Researcher: A phenylalanine on a helix, with two glycines close behind it, marks this site on the bacterial ribonuclease VapC. The target sequence is: MRLVLDTNIYIDFGQGKEEVVDLIAGQSTEVLLPVIVLGELFYGFQKGSKSADNETTFRRFVTELGVSIIDVDEEVARKYSLIYSALSAKGTPIPINDVWIAACCMSVGGTLLTRDRHFEHIEQIDKIILGQ

The starting binder is an antibody Fv, numbered sequentially along each chain: VH: QVQLQQSDAELVKPGASVKISCKASGYFFFFYFMHWAKQKPEQGLEWIGYIYPFQGEIKYNEKFKGKATLTADKSSSTAYMQLNSLTSEDSAVYFCKRNYRGHWGQGTTLTVSS VL: DIQMTQSPASLSVSVGETVTITCRASENINGKLAWYQQKQGKSPQLLVYAASNLADGVPSRFSGSGSGTQYSLKINSLQSEDFGSYYCQHYISYTVTFGGGTRLEIK

Predicted starting complex, target first:
Amino acid sequence: MRLVLDTNIYIDFGQGKEEVVDLIAGQSTEVLLPVIVLGELFYGFQKGSKSADNETTFRRFVTELGVSIIDVDEEVARKYSLIYSALSAKGTPIPINDVWIAACCMSVGGTLLTRDRHFEHIEQIDKIILGQ
Amino acid sequence: QVQLQQSDAELVKPGASVKISCKASGYFFFFYFMHWAKQKPEQGLEWIGYIYPFQGEIKYNEKFKGKATLTADKSSSTAYMQLNSLTSEDSAVYFCKRNYRGHWGQGTTLTVSS
Amino acid sequence: DIQMTQSPASLSVSVGETVTITCRASENINGKLAWYQQKQGKSPQLLVYAASNLADGVPSRFSGSGSGTQYSLKINSLQSEDFGSYYCQHYISYTVTFGGGTRLEIK
Repeated sequence: MRLVLDTNIYIDFGQGKEEVVDLIAGQSTEVLLPVIVLGELFYGFQKGSKSADNETTFRRFVTELGVSIIDVDEEVARKYSLIYSALSAKGTPIPINDVWIAACCMSVGGTLLTRDRHFEHIEQIDKIILGQ
Repeated sequence: QVQLQQSDAELVKPGASVKISCKASGYFFFFYFMHWAKQKPEQGLEWIGYIYPFQGEIKYNEKFKGKATLTADKSSSTAYMQLNSLTSEDSAVYFCKRNYRGHWGQGTTLTVSS
Repeated sequence: DIQMTQSPASLSVSVGETVTITCRASENINGKLAWYQQKQGKSPQLLVYAASNLADGVPSRFSGSGSGTQYSLKINSLQSEDFGSYYCQHYISYTVTFGGGTRLEIK
């Protein structure tokens, strides 16, 4: 399956959480990251004292798994509008970055791997929501 | 399919060192923890420690600090455990295992005999 | 460190009986518990993970249950191939502790 990861799933993978590693490294056929997730990760790396080590680890992850980056283009922006409109109509707002992440996932026909139940409100994407 | 192939049984004298290997196949060795356990005859299992190649992290059970040294070689997908200053108390079967609910190696029997 | 107390240490039972093996953790392990079967001269084999999930290929006569600090492995209608040793293992916080084991012998 084509797995799209959010920021917290990347962190869990780096910690070696077996359920996450099995899905990403053991079972997936393709691993993808929305560029929004990169922005969140790079911001987090800058705030920590180990920013160079964290970036090296991230680059190793990308190389070893053949990770593809999903850019935000016009197609993704159209998916964003569809998802945002549906959420507004239901009265179930979620953080804006999560709407962009879902739009990226929808645009590539991927399955979002997350622990965040906010994504339950987004019916337009396939998802695997892990327990805490 | 996942396989962990351990090196052959060893017969050694007290005071020597031994290095046991665990060659992994059928999965992404680099991204999984490799644990080691000890089992003396007719006794239970005792955790020695782990190595996590992706992060370069190694952790030992306090009982085995100084006794065991864990390493891994990514290019050969092989984990190693070196045991130092051997005594008869080190005579046991040693297992590698992938993560805490994964596959086990077949075991390596170590006999320390004077 | 989290300690695992497993009981009983041994059992002699007949084919067809139901067996329950228990494991108590010294602190809450949030269901991060596995059960292994080890036959004589062989490596341990995973039976149950996350307290209650059967591993692939494990017969349905095996079941795991429990939460917090108390966990059980139940074997319904024991078969002759079920003899051997059984171990619980926690895997919370990347460390591992095994229970002392249960030797299951067939009468």

Modeller: Every structure and binding effect here is computed, and none is measured. Binder residues carry VH or VL, and unlabelled residues are the target's. Each candidate is compared with the baseline, the best design so far.

Researcher: VH F28, in CDR-H1, rests against the target's A25, E64 and L65. Is VH F28->I a good idea or a bad one for binding?

Modeller: A bad idea; predicted binding drops. Isoleucine only grazes A25 and L65, and VH Y52 loses its hydrogen bond to the G16 backbone. The shorter, branched side chain probably covers less of this helical surface.

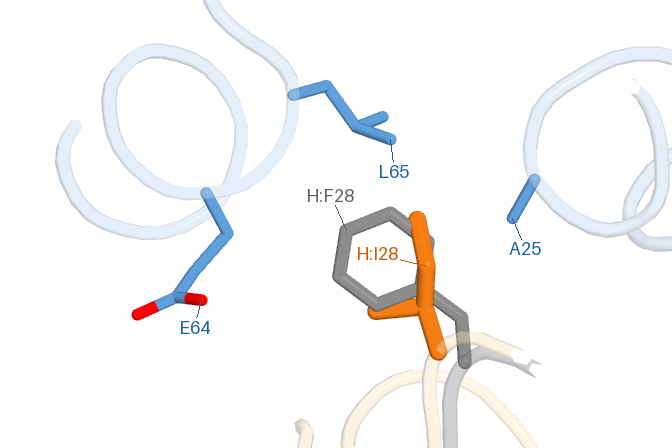
VH F28->I beside A25, E64 and L65, with the old side chain gray, the new one orange and target residues blue. These views use one predicted model apiece and draw its polar contacts as dashes; only those that persist from model to model count as bonds in the text.

Researcher: VH R101, in CDR-H3, lies against E18 and forms a salt bridge with D22. Which direction does binding move with VH R101->D?

Modeller: Downward, in the prediction. The bridge is gone and the aspartate sits near E18, so attraction likely gives way to repulsion.

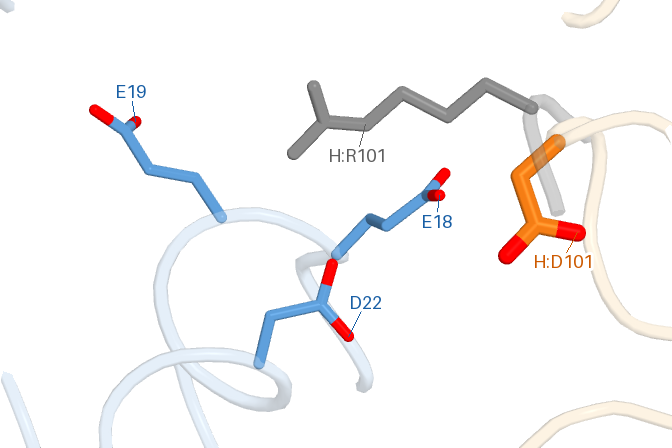
VH R101->D near the target's E18, E19 and D22.

Researcher: VH Y52, in CDR-H2, covers G16 and hydrogen-bonds to the backbone of F13 and G16. Tighter or looser after VH Y52->K?

Modeller: Much looser, as modelled, and no reliable bound arrangement emerges. Glycine leaves backbone exposed, which may suit a flat ring better than a flexible, charged chain.

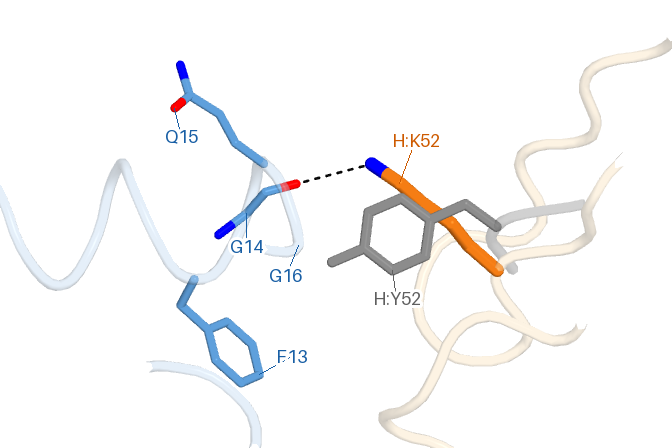
VH Y52->K by target residues F13 through G16.

Researcher: And VH Y52->N, replacing that same ring over G16: keep or toss?

Modeller: Toss; predicted binding worsens sharply, again without a trustworthy placement. Asparagine can form hydrogen bonds, but presumably lacks tyrosine's reach and surface.

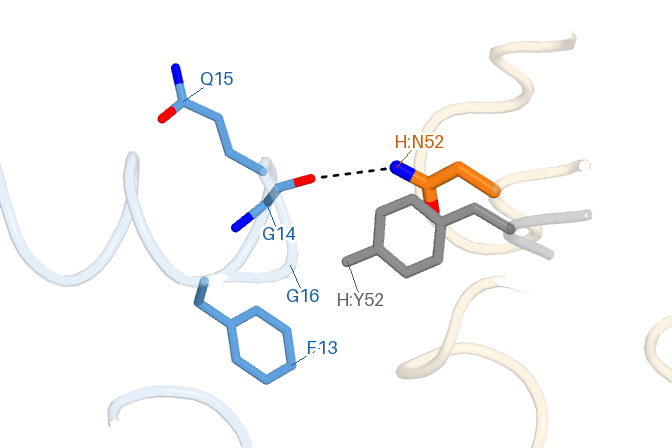
VH Y52->N alongside the target's F13, G14, Q15 and G16.

Researcher: VH F30, in CDR-H1, leans on R60 and E64. What's the effect of VH F30->Y?

Modeller: Positive, by prediction, so this becomes the baseline. The ring stays on E64 and now hydrogen-bonds to R60. Elsewhere, VH Y52 picks up Q15 and VH R98 forms a salt bridge with E18, while VH F31 leaves A25. The added hydroxyl plausibly suits these charged neighbours, though the other shifts may contribute.

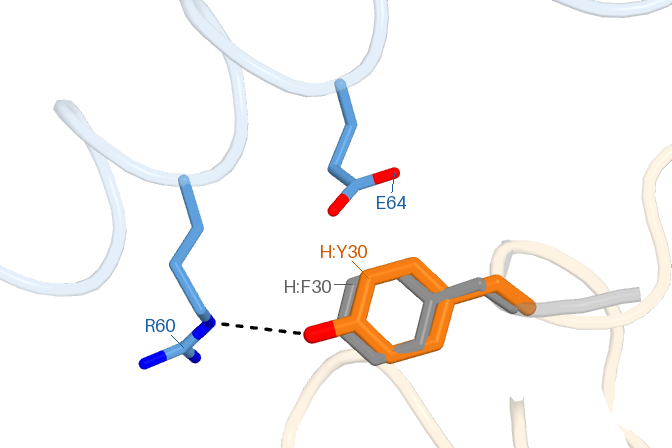
VH F30->Y next to the target's R60 and E64.

Researcher: In this baseline, VH F28 contacts A25 and L65. Is VH F28->I a good or bad idea here?

Modeller: Bad; computed affinity falls. Isoleucine holds A25 but loses L65, suggesting that it takes the ring to span both.

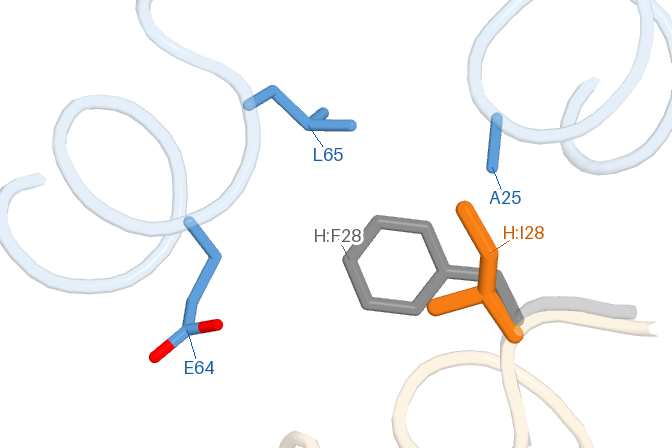
VH F28->I with the target's A25, E64 and L65.

Researcher: VH F31, also in CDR-H1, nestles against F13, E64 and L65. Which way does binding go with VH F31->W?

Modeller: Steeply downward, as predicted, with no dependable docking. That leaves no contacts to inspect, but the larger ring may not fit this mostly hydrophobic spot.

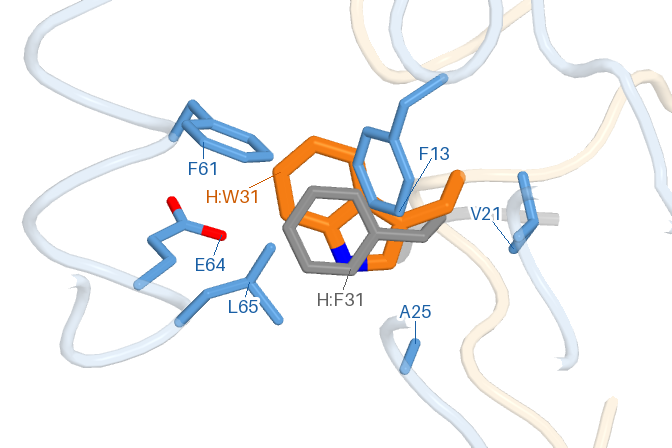
VH F31->W among the target's F13, V21, A25, F61, E64 and L65.

Researcher: VH N99, in CDR-H3, presses on E18. VL Y94, in CDR-L3, touches Q15 and hydrogen-bonds to its backbone. Tighter or looser with VH N99->G and VL Y94->K together?

Modeller: Tighter, in the model, and both enter the baseline. The glycine only brushes E18 and the lysine hardly reaches Q15, so the contacts don't explain the gain. Neither swap can be credited alone.

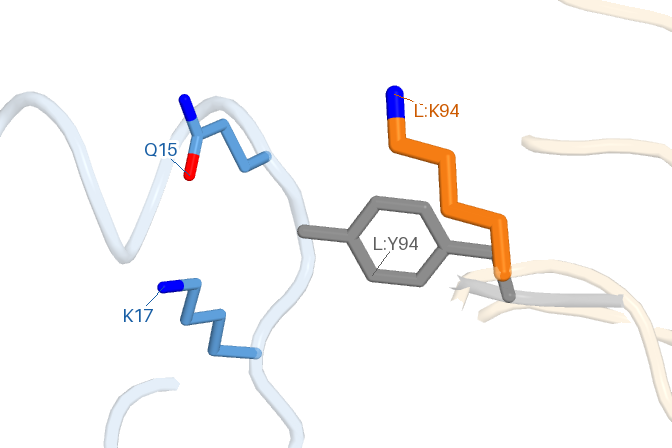
VL Y94->K near the target's Q15 and K17.

Researcher: VH R101 now just rests on E18. Keep or toss VH R101->Y?

Modeller: Toss; binding is expected to weaken. Tyrosine scarcely meets E18. Like aspartate, it removes a positive charge, which probably matters beside this acidic stretch.

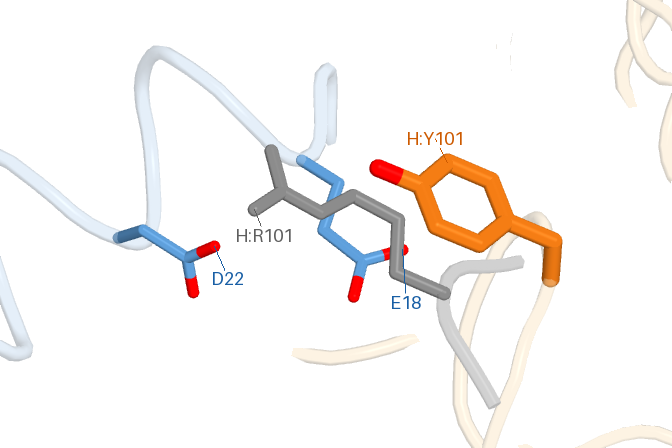
VH R101->Y beside the target's E18 and D22.

Researcher: What's the effect of combining VH F28->I and VH R101->Y? In the baseline, the phenylalanine reaches A25, E64 and L65, and the arginine touches E18.

Modeller: Strongly negative, as computed. Isoleucine retains only A25, while the new tyrosine makes a backbone hydrogen bond with E18. VH F33 gains contact with Q15, and VH Y100 bonds to the Q15 backbone and touches G16. Those additions apparently cannot offset two swaps that each lower predicted binding alone.

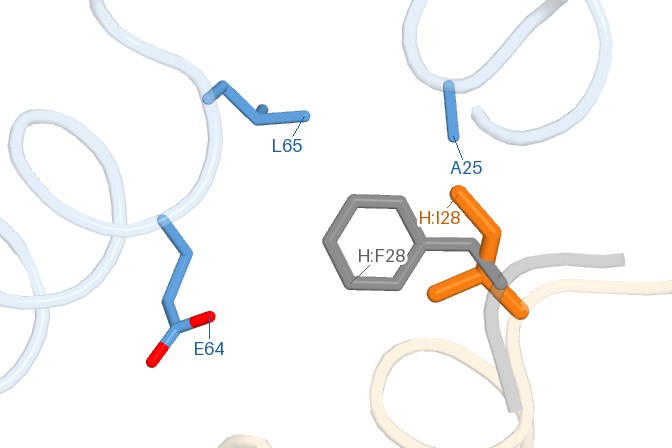
VH F28->I, one of the paired swaps, by the target's A25, E64 and L65.

Researcher: VH Y100, in CDR-H3, sits against E18 and makes a backbone hydrogen bond with it. Good idea or bad idea, VH Y100->D?

Modeller: A good idea; predicted affinity rises, and the baseline takes it on. Aspartate preserves both interactions, yet puts a negative charge near E18, and VH R101 stops packing against that glutamate. These contacts don't account for the improvement.

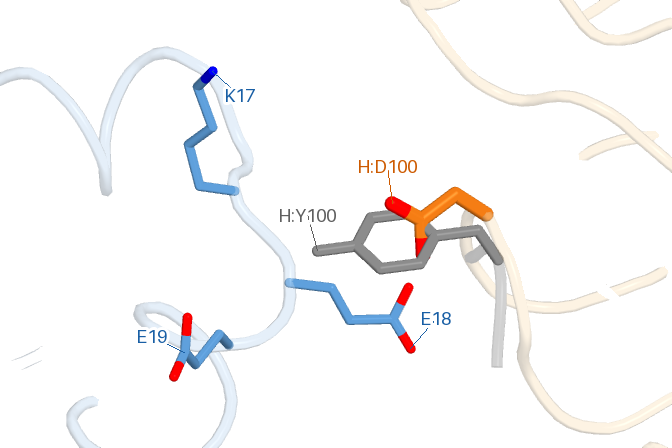
VH Y100->D near the target's K17, E18 and E19.

Researcher: VH Y30 hydrogen-bonds to R60 and leans on E64, while VH G102, in CDR-H3, just skims E18. Where does binding move with VH Y30->N plus VH G102->R?

Modeller: Far downward, in the prediction. Asparagine hydrogen-bonds to E64, arginine forms a salt bridge with D22, and VH Y52 gains a bond to the G14 backbone. But VH Y32 loses its E18 contact and its bond to D22. Framework residue VH K74 gives up its salt bridge with E64 and sits near the like-charged R60, while VH D100 approaches the like-charged D22. The disruption likely outweighs the new bonds, though the blame can't be divided between the swaps.

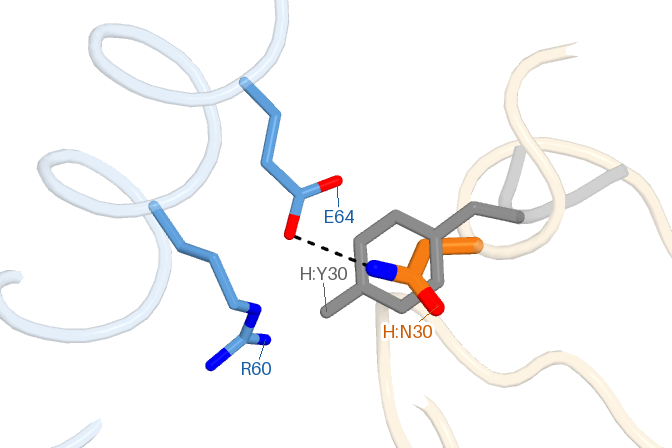
VH Y30->N, one of the paired swaps, with the target's R60 and E64.

Researcher: VH Y52 currently covers G16 and bonds to the F13 backbone. Tighter or looser after VH Y52->L?

Modeller: Looser, as modelled. Leucine makes only glancing contact with G14, Q15 and G16, although VH F33 picks up Q15. It offers some bulk, but the missing flat ring and hydroxyl probably cost it.

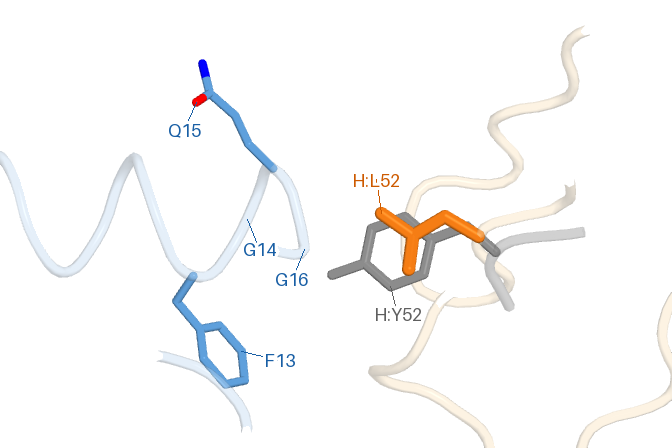
VH Y52->L against target residues F13 through G16.

Researcher: And VH Y52->S, giving up that ring on G16 and its bond to F13: keep or toss?

Modeller: Toss; predicted binding falls a long way. Serine has no consistent contact with the target. VH F33 gains Q15, VH Q55 settles on G14, and VH D100 bonds to the E18 backbone, evidently without compensating. Across all the replacements here, I infer that a hydroxyl or bulk alone is insufficient, and tyrosine supplies both.

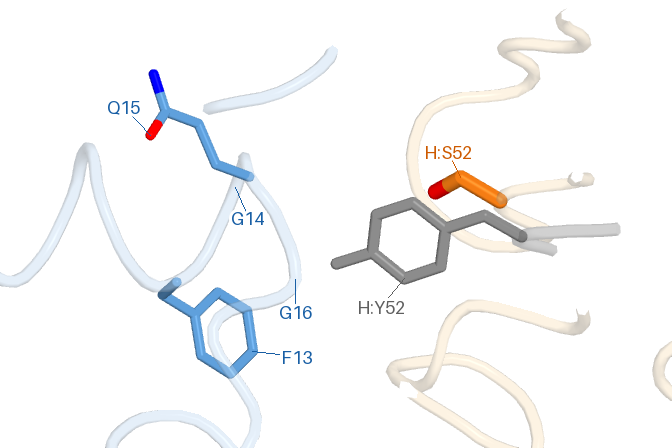
VH Y52->S facing the target's F13, G14, Q15 and G16.

Researcher: Which design comes out best overall?

Modeller: The one carrying VH F30->Y, VH N99->G, VH Y100->D and VL Y94->K. It is predicted to bind far better than the start, with a confidently modelled interface. Its sequence is: VH: QVQLQQSDAELVKPGASVKISCKASGYFFYFYFMHWAKQKPEQGLEWIGYIYPFQGEIKYNEKFKGKATLTADKSSSTAYMQLNSLTSEDSAVYFCKRGDRGHWGQGTTLTVSS VL: DIQMTQSPASLSVSVGETVTITCRASENINGKLAWYQQKQGKSPQLLVYAASNLADGVPSRFSGSGSGTQYSLKINSLQSEDFGSYYCQHYISKTVTFGGGTRLEIK

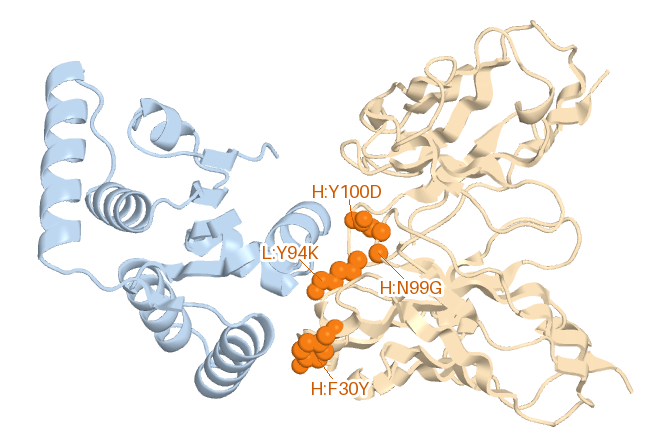
The whole final complex, with the target pale blue, the binder pale orange and the side chains that differ from the start as orange spheres.

Researcher: So what does this target want from a binder?

Modeller: The predictions favor aromatic rings matched to their spots: VH F28 across A25 and L65, VH F31 against F13, E64 and L65, and VH Y30 bonding to R60. Over the exposed backbone from F13 to G16, they favor VH Y52 above every alternative tried.

Several unchanged residues also carry the modelled interface. VH F54 lies against F13, T57, R60 and F61, VH F33 covers G16, and VH Q55 bonds to the G14 backbone. VH Y32 bonds to D22, and VH K74 pairs with E64.

Near the acidic E18, the predictions favor keeping VH R101, which joins VH R98 in forming salt bridges with it in the best design. They also favor VH D100, and VH G99 together with VL K94, for reasons the contacts leave open. They weigh against isoleucine at VH 28, tryptophan at VH 31, losing the tyrosine at VH 52, removing the positive charge at VH 101, and pairing VH N30 with VH R102.